A minibinder for the DNA repair protein RecO

The target is RecO from Verrucomicrobiota, a bacterial DNA repair protein, and the sequence used here may cover only one domain of it.

Target sequence: MEQSPAILIRLTKLSDTSLIVHWFTEDAGLIKTVARGARRPGSAFAGKLDLFFSAEVIWSPAKRGELHTLKEVAVTGWRTGLRKAYASTLLAGYCCRLLEQAVEPGHPEAALFDLLRRALDHIDGKGASERAMSHFERELARLFGVSNEYRAPDAALRDALGDLPAIRRELVERLSSSEDFGSSGATSGVNDV

Starting binder, 85 residues: MIKKITILIGPVVVAGIESNKLSKSELDAIKEQLRDEEGLSDDVEAEQLPPEDYPDYPDGNYVLVTFSDDGDFDESQLSDVEIIN

A model of the two together, with the target as the first chain:
Amino acid sequence: MEQSPAILIRLTKLSDTSLIVHWFTEDAGLIKTVARGARRPGSAFAGKLDLFFSAEVIWSPAKRGELHTLKEVAVTGWRTGLRKAYASTLLAGYCCRLLEQAVEPGHPEAALFDLLRRALDHIDGKGASERAMSHFERELARLFGVSNEYRAPDAALRDALGDLPAIRRELVERLSSSEDFGSSGATSGVNDV
Amino acid sequence: MIKKITILIGPVVVAGIESNKLSKSELDAIKEQLRDEEGLSDDVEAEQLPPEDYPDYPDGNYVLVTFSDDGDFDESQLSDVEIIN
């Protein structure tokens, strides 16, 4: 049995009864688990498996391969505020997809886990904005050692990662045409942190 | 001999959006489930089929599974996946 703090980043319906769940974990990196019986009425997993939840997760490692067996989930953060706006779910999903692209599965990246956790908490409390997206990209570029004050963070990340997740285009369009979620619309220093 | 079955996998939920596309990570997980928990051969392969070929089942992702069968395969051994057709 292994255990770690984790963030749920992807769900796949395996069958009428079971899910495949991708977790970004603090102690084991990116892992995937089968949650057997999770979709049955009365499941022990009922109410515990949704996108962007933080949880303490326990799994049984696969004997071969990378599909582990999920054993227990204790939700530590539901991020209900994040789910109230489509732009917030889209930005949170972008952050998760970007990190998934950036990490090697099974390799712990505690600094990236902390970055994702803080980003999701920010979106949960403050909503989505272009500034929040750029801040996440800048911090990720910094952790990869590619940050440069003379380049946009997305250009720096493309150098390190290649093509960024396709949903970024829709996210940018939505954030520039919709309600500004940033504090007072500030365009500089206040948003950098 | 080489056997082929089609199984039904539900949508992937990413960014709060359901998707009819399975990534390599999902296909690898499906192969591992079939091999290690459902007893198919180590040479099991999985490939997503075009959804337009299954108009009667619009809500899922159809996966063609190919594997070696020594004559022992029984569909009932696939306890946690839904076989189509």
């Amino acid at each position: 049995m292994e255990q770690s703090p984790a963030i749920l980043i992807r769900l796949t319906k395996l069958s009428d009864t079971s899910l495949i769940v991708h977790w970004f974990t603090e102690d084991a990196g990116l892992i995937k688990t089968v949650a057997r019986g999770a979709r049955r009425p009365g499941s022990a997993f009922a109410g515990k498996l949704d996108l962007f939840f933080s949880a303490e997760v326990i799994w049984s490692p696969a004997k071969r391969g990378e599909l582990h067996t999920l054993k227990e989930v204790a939700v530590t953060g539901w991020r209900t505020g994040l789910r109230k706006a489509y732009a917030s779910t889209l930005l949170a999903g972008y952050c998760c997809r970007l990190l998934e692209q950036a990490v090697e599965p099974g390799h712990p990246e505690a600094a990236l886990f902390d970055l994702l956790r803080r980003a999701l908490d920010h979106i949960d409390g403050k909503g989505a904005s272009e500034r929040a997206m750029s801040h996440f990209e800048r911090e990720l570029a910094r952790l990869f050692g590619v940050s440069n004050e003379y380049r946009a963070p997305d250009a720096a990340l493309r150098d390190a990662l290649g093509d960024l997740p396709a949903i970024r285009r829709e996210l940018v369009e939505r954030l520039s045409s919709s309600e500004d979620f940033g504090s007072s619309g500030a365009t500089s220093g206040v948003n950098d942190v | 001999m080489i056997k082929k079955i089609t199984i039904l996998i539900g949508p992937v939920v990413v960014a709060g959006i359901e998707s009819n596309k399975l990534s390599k990570s999902e296909l690898d997980a499906i192969k591992e489930q079939l091999r290690d928990e459902e007893g198919l051969s180590d040479d099991v392969e999985a490939e997503q089929l075009p959804p337009e070929d299954y108009p009667d089942y619009p809500d899922g992702n159809y996966v063609l599974v190919t594997f070696s069968d020594d004559g022992d395969f029984d569909e009932s051994q696939l306890s946690d996946v839904e076989i189509i057709n």

The site centres on a target strand running from Ile9 to Ser15, which pairs with the binder's first strand. The binder's first helix lies across an adjoining surface where the target's nonpolar Leu14, Ile20 and Leu67 sit among the basic Arg10, Lys32 and Arg36. The loop after the binder's first strand reaches a target helix bearing Tyr86, Gly93 and Arg97, and the binder's C-terminal loop meets the target around Ser15.

All structures and outcomes here are computed predictions, and none has been confirmed by experiment. Each trial modifies the running best, which at first is the starting binder.

Trial 1. Introducing Glu26Trp into the binder greatly decreases its predicted affinity for the target. Glu26, in the first helix, forms a salt bridge with target Arg10 and rests against target Thr12. Tryptophan removes the charge and adds a bulky ring, either of which could be responsible, but the variant cannot be placed reliably on the target, so its contacts are unknown. Glu26 stays.

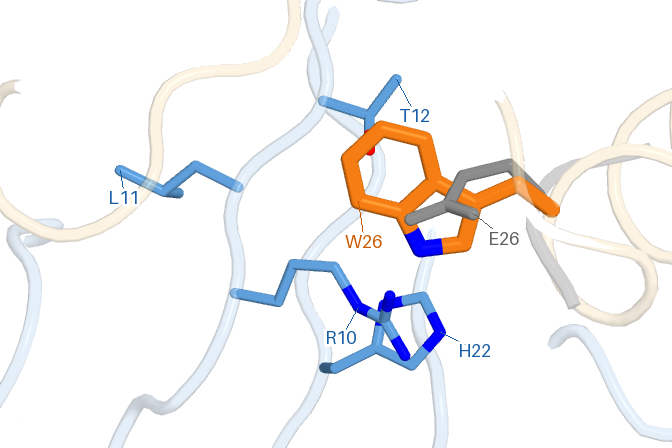
Glu26Trp is laid onto the earlier design's pose, with the old side chain in gray, the new one in orange and target Arg10, Leu11, Thr12 and His22 in blue. The close-ups each come from a single predicted structure, whose polar contacts are dashed; only those that persist from model to model count as bonds in the text.

Trial 2. Predicted affinity after Glu26Pro is sharply reduced. Again no dependable bound arrangement emerges. Proline cannot pair with target Arg10, and it tends to distort a helix because it lacks a backbone amide hydrogen. That such different replacements both fare badly suggests that the glutamate's own interactions matter. The starting binder remains the running best.

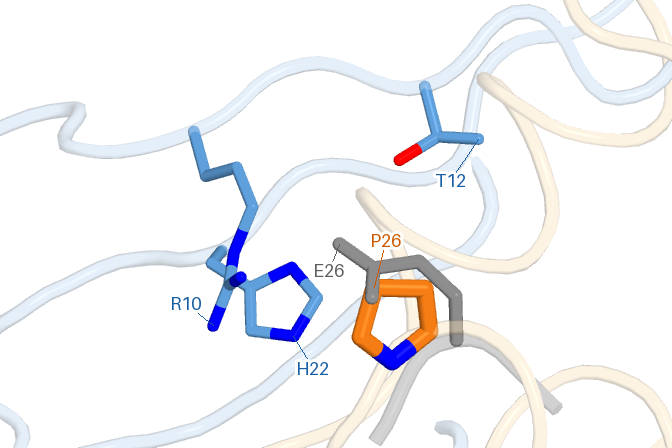
Glu26Pro is superimposed on the earlier design's pose beside target Arg10, Thr12 and His22.

Trial 3. The Gln33Phe variant's affinity is predicted to rise above that of the running best. Gln33, further along the helix, touches target Leu14 and hydrogen-bonds to target Arg36. Phenylalanine gives up that bond and lies against the target's Leu14, Val34 and Arg36, while binder Glu18 gains a salt bridge with target Lys13. Covering this largely nonpolar patch is apparently worth more than the hydrogen bond. Gln33Phe is carried forward.

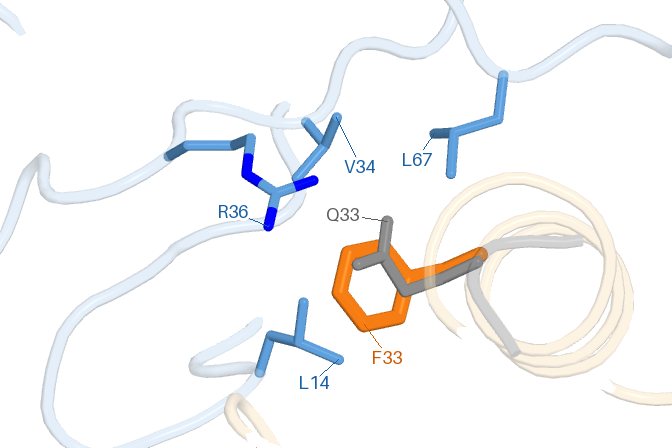
Gln33Phe is shown with target Leu14, Val34, Arg36 and Leu67.

Trial 4. After Ala15Gly, the binder is expected to hold the target more tightly than the running best does. Ala15, in the loop after the first strand, sits against target Gly93. Glycine only grazes that residue and the target's Leu51, Phe52, Thr89 and Leu90, but binder Ile17 now settles on Leu90. Removing the methyl group, or freeing the backbone, may let the loop fit the target helix better. The mutation is kept.

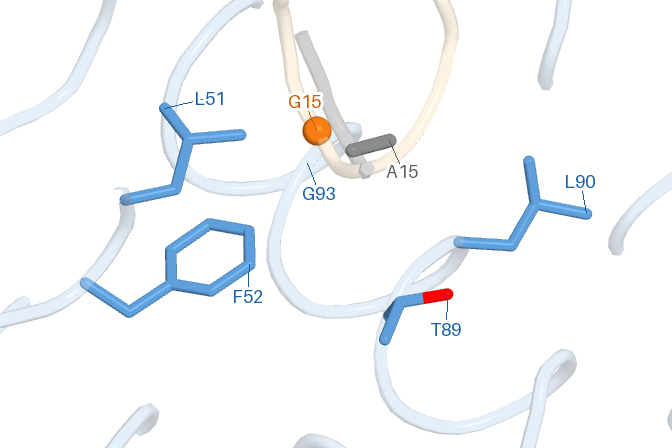
Ala15Gly is shown among target Leu51, Phe52, Thr89, Leu90 and Gly93.

Trial 5. Modelled binding after Ser23Gly remains comparable to that of the running best. This loop serine only brushes target Arg10, and glycine makes no lasting contact, so there seems to be little to lose or gain. The running best keeps Ser23.

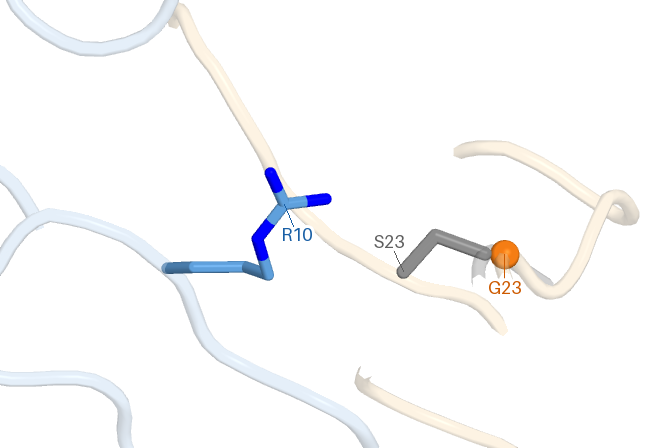
Ser23Gly is shown near target Arg10.

Trial 6. With the binder carrying Pro11Ala, the modelled complex appears about as stable as that of the running best. Pro11, in the first strand, leans on target Lys13 and shares a backbone hydrogen bond with it. Alanine loses the packing but preserves the bond, which suggests that the main-chain pairing matters more than the ring. The mutation is not adopted.

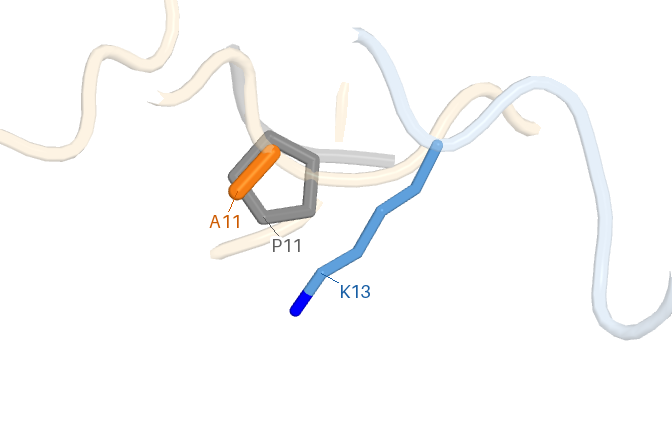
Pro11Ala is shown beside target Lys13.

Trial 7. Introducing Ile9Tyr causes a large drop in predicted affinity. Both side chains contact target Leu14 from the binder's first strand, but with tyrosine the binder's Gly10 and Pro11 lose their backbone hydrogen bonds to target Lys13, and Pro11 no longer rests against it. A new hydrogen bond from binder Glu26 to target Thr12 does not compensate. The larger ring probably pushes this part of the paired strands apart. Ile9 is retained.

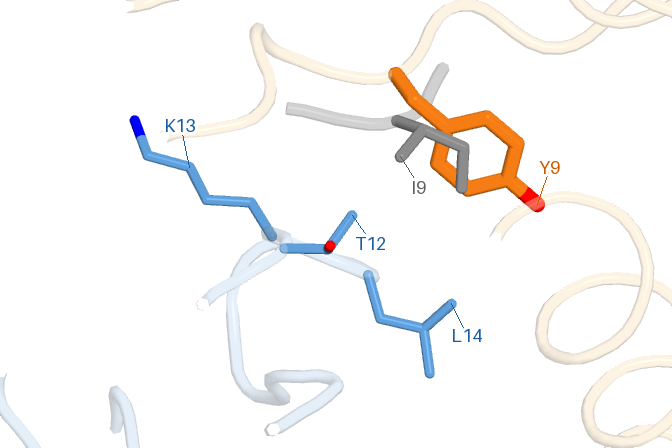
Ile9Tyr is shown with target Thr12, Lys13 and Leu14.

Trial 8. Computed affinity after Asp80Leu is reduced. From the C-terminal loop, Asp80 hydrogen-bonds to target Thr17 and Ser18, and its backbone bonds to target Ser15. Leucine keeps only the backbone interaction. Further away, target Arg36 loses its packing with binder Phe33 and its salt bridge with binder Glu38. A hydrocarbon side chain seems poorly matched to this hydroxyl-rich loop, though the distant losses may also contribute. Asp80 stays.

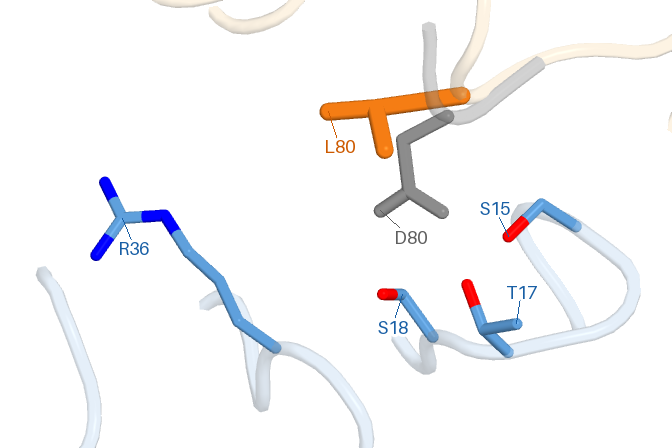
Asp80Leu is shown with target Ser15, Thr17, Ser18 and Arg36.

Trial 9. The Asp42Leu variant's affinity is predicted to sink below that of the running best. Asp42, in a loop beyond the first helix, forms a salt bridge with target Arg64, whereas leucine hardly reaches the arginine. The cost could come from the lost charge pair or from placing a greasy group in a polar setting, and this trial alone cannot separate them. The mutation is dropped.

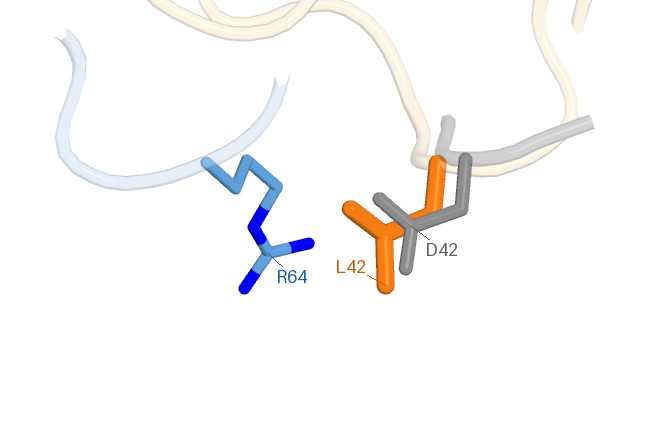
Asp42Leu is shown near target Arg64.

Trial 10. After Gly15Ser, the binder is expected to hold the target more loosely than the running best does. Like glycine, serine makes only glancing contacts, here with target Leu51, Thr89, Gly93 and Ile167, so the contacts do not explain the difference. Since alanine also ranks below glycine, the loop may need minimal bulk or a backbone shape that glycine adopts most easily. Gly15 remains.

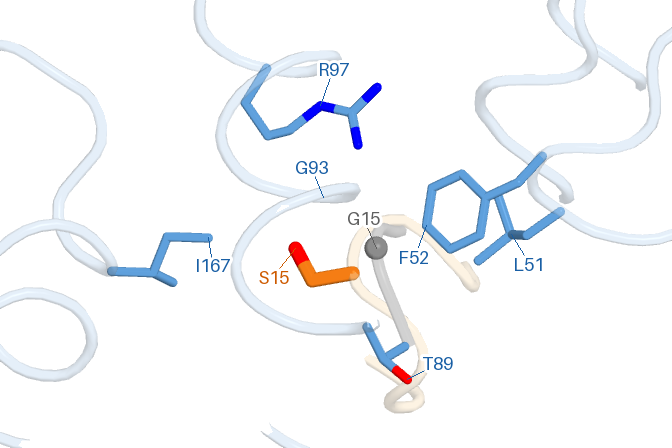
Gly15Ser is shown among target Leu51, Phe52, Thr89, Gly93, Arg97 and Ile167.

Trial 11. Predicted binding improves after Val14Gln. At this position just past the first strand, both residues lie against target Arg10 and Arg97. Elsewhere, the backbone of binder Gly15 gains a hydrogen bond to Arg97, binder Glu26 comes against target His22, and binder Ile17 leaves target Leu90. A longer, polar side chain plausibly suits the arginines better and lets the loop shift. Val14Gln joins the running best.

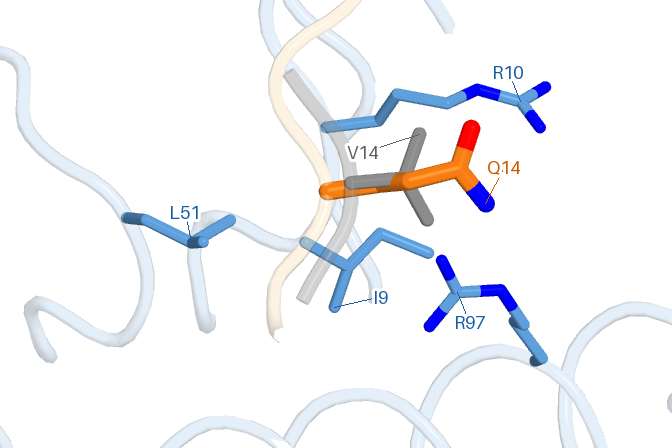
Val14Gln is shown with target Ile9, Arg10, Leu51 and Arg97.

Trial 12. With Val13Ile in the binder, the computed complex appears about as stable as that of the running best. Either residue makes the same backbone hydrogen bond with target Leu11. Both are branched, nonpolar and well suited to a strand, and the extra carbon adds no evident contact. The running best is unchanged.

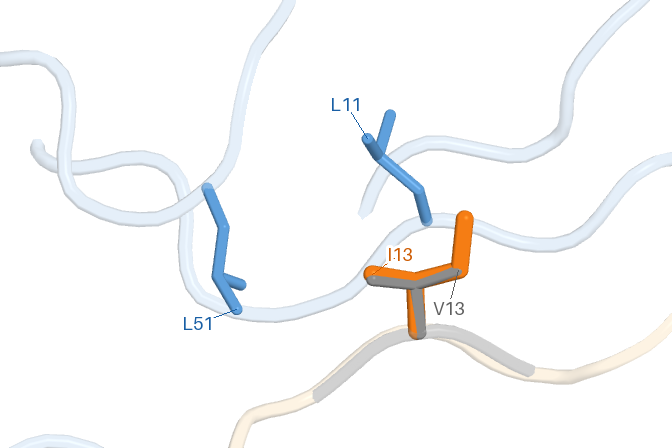
Val13Ile is shown beside target Leu11 and Leu51.

Trial 13. Introducing Val13Ile, Glu32Asp and Val81Phe together increases predicted affinity. Ile13 maintains the strand pairing with target Leu11. In the helix, Asp32 keeps the hydrogen bonds that glutamate makes to the backbone of target Glu66 and Leu67, and still lies against Leu67, but no longer against target Gly65 or Glu66. In the C-terminal loop, Val81 scarcely meets target Ser15, whereas Phe81 covers both Ser15 and Leu14. Binder Asp80 exchanges its bonds to target Ser15 and Ser18 for a backbone pairing with target Asp16, and binder Glu82 no longer sits close to the like charge of Asp16. Binder Phe33 also reaches target Leu67. The added nonpolar contact and relieved repulsion are plausible causes, but no single mutation can be credited, since only Val13Ile has been tried alone, with no clear effect. All three are carried forward.

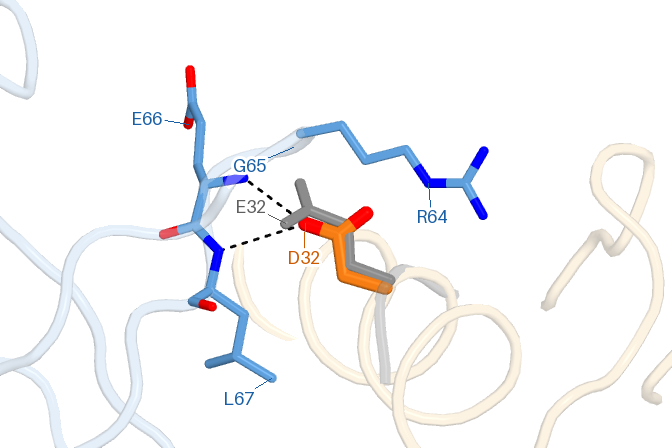
Glu32Asp is shown with target Arg64, Gly65, Glu66 and Leu67.

Trial 14. Predicted affinity after Asp42Ser is essentially unchanged. The salt bridge with target Arg64 disappears, and serine finds no steady partner on the target. The bridge therefore looks dispensable, and the penalty for Asp42Leu more likely reflects leucine's bulk or nonpolar character, although the binder has changed between these trials. Asp42 stays.

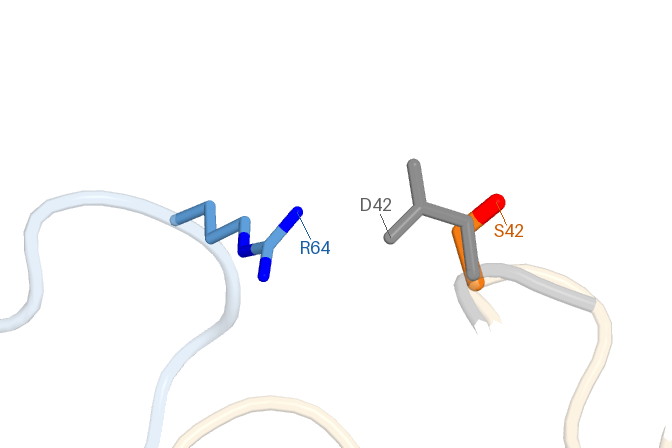
Asp42Ser is shown near target Arg64.

Trial 15. The affinity of the variant combining Ile17Trp, Glu26Leu and Arg35Val is predicted to fall below that of the running best. In the loop, Ile17 only skims target Tyr86, Arg97 and Glu170, while tryptophan lies against target Leu90, Gly93 and Ile167. In the helix, Leu26 keeps contact with target Thr12 and trades target His22 for Ile20, but forfeits the salt bridge with target Arg10. Val35 removes a like charge beside target Arg64, along with most of the contact there. Binder Glu37 gains packing against target Arg36, yet binder Gly15 loses its hydrogen bond to target Arg97, and binder Ser25 loses its bond to target His22 and its backbone bond to target Lys32. A cost from replacing Glu26 would agree with the first two trials, but the mutations cannot be judged separately. None is kept.

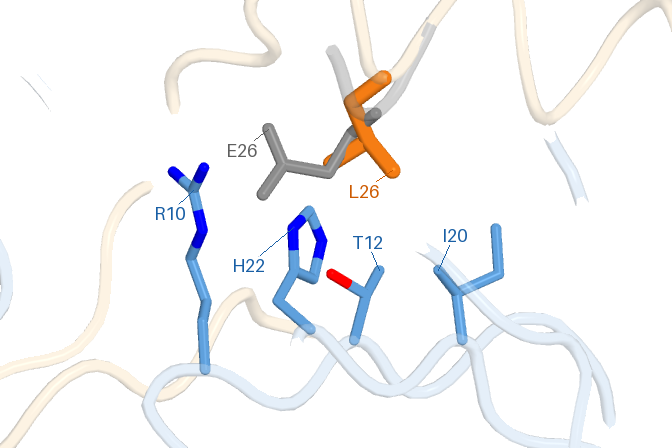
Glu26Leu is shown with target Arg10, Thr12, Ile20 and His22.

The best design overall comes from trial 13 and carries Val13Ile, Val14Gln, Ala15Gly, Glu32Asp, Gln33Phe and Val81Phe. Its predicted binding is far better than that of the starting binder, and its interface is modelled with confidence.

Final sequence: MIKKITILIGPVIQGGIESNKLSKSELDAIKDFLRDEEGLSDDVEAEQLPPEDYPDYPDGNYVLVTFSDDGDFDESQLSDFEIIN

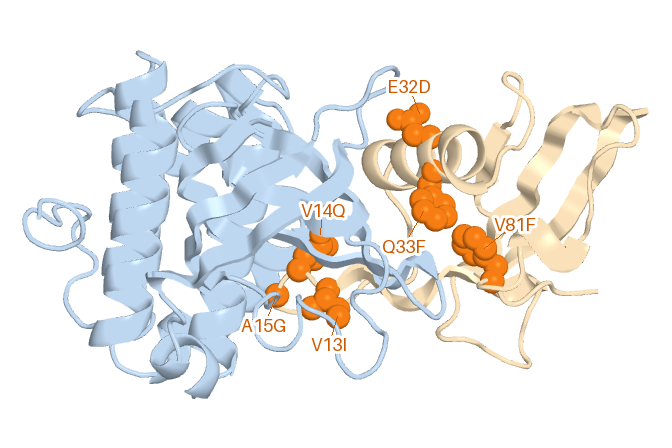
The whole final complex is shown with the target in pale blue, the binder in pale orange and the side chains that differ from the start as orange spheres.

Against this target, the predictions favor a binder strand whose positions 10, 11 and 13 pair through the backbone with target Lys13 and Leu11. Proline or alanine serves at binder position 11 and valine or isoleucine at 13, while isoleucine is much preferred to tyrosine at 9. The following loop does best with glutamine at 14, against target Arg10 and Arg97, and glycine at 15.

On the binder's helix, they favor glutamate at 26 opposite target Arg10, an acidic residue at 32 to engage the backbone of target Glu66 and Leu67, and phenylalanine at 33 over target Leu14 and Val34. In the C-terminal loop, aspartate at 80 suits the polar surroundings of target Thr17, and phenylalanine at 81 belongs to the best combination, though its own share is untested. The predictions argue against bulk that disturbs the strand pairing, alanine or serine at binder position 15, replacement of Glu26, and leucine in place of the binder's Asp42 or Asp80.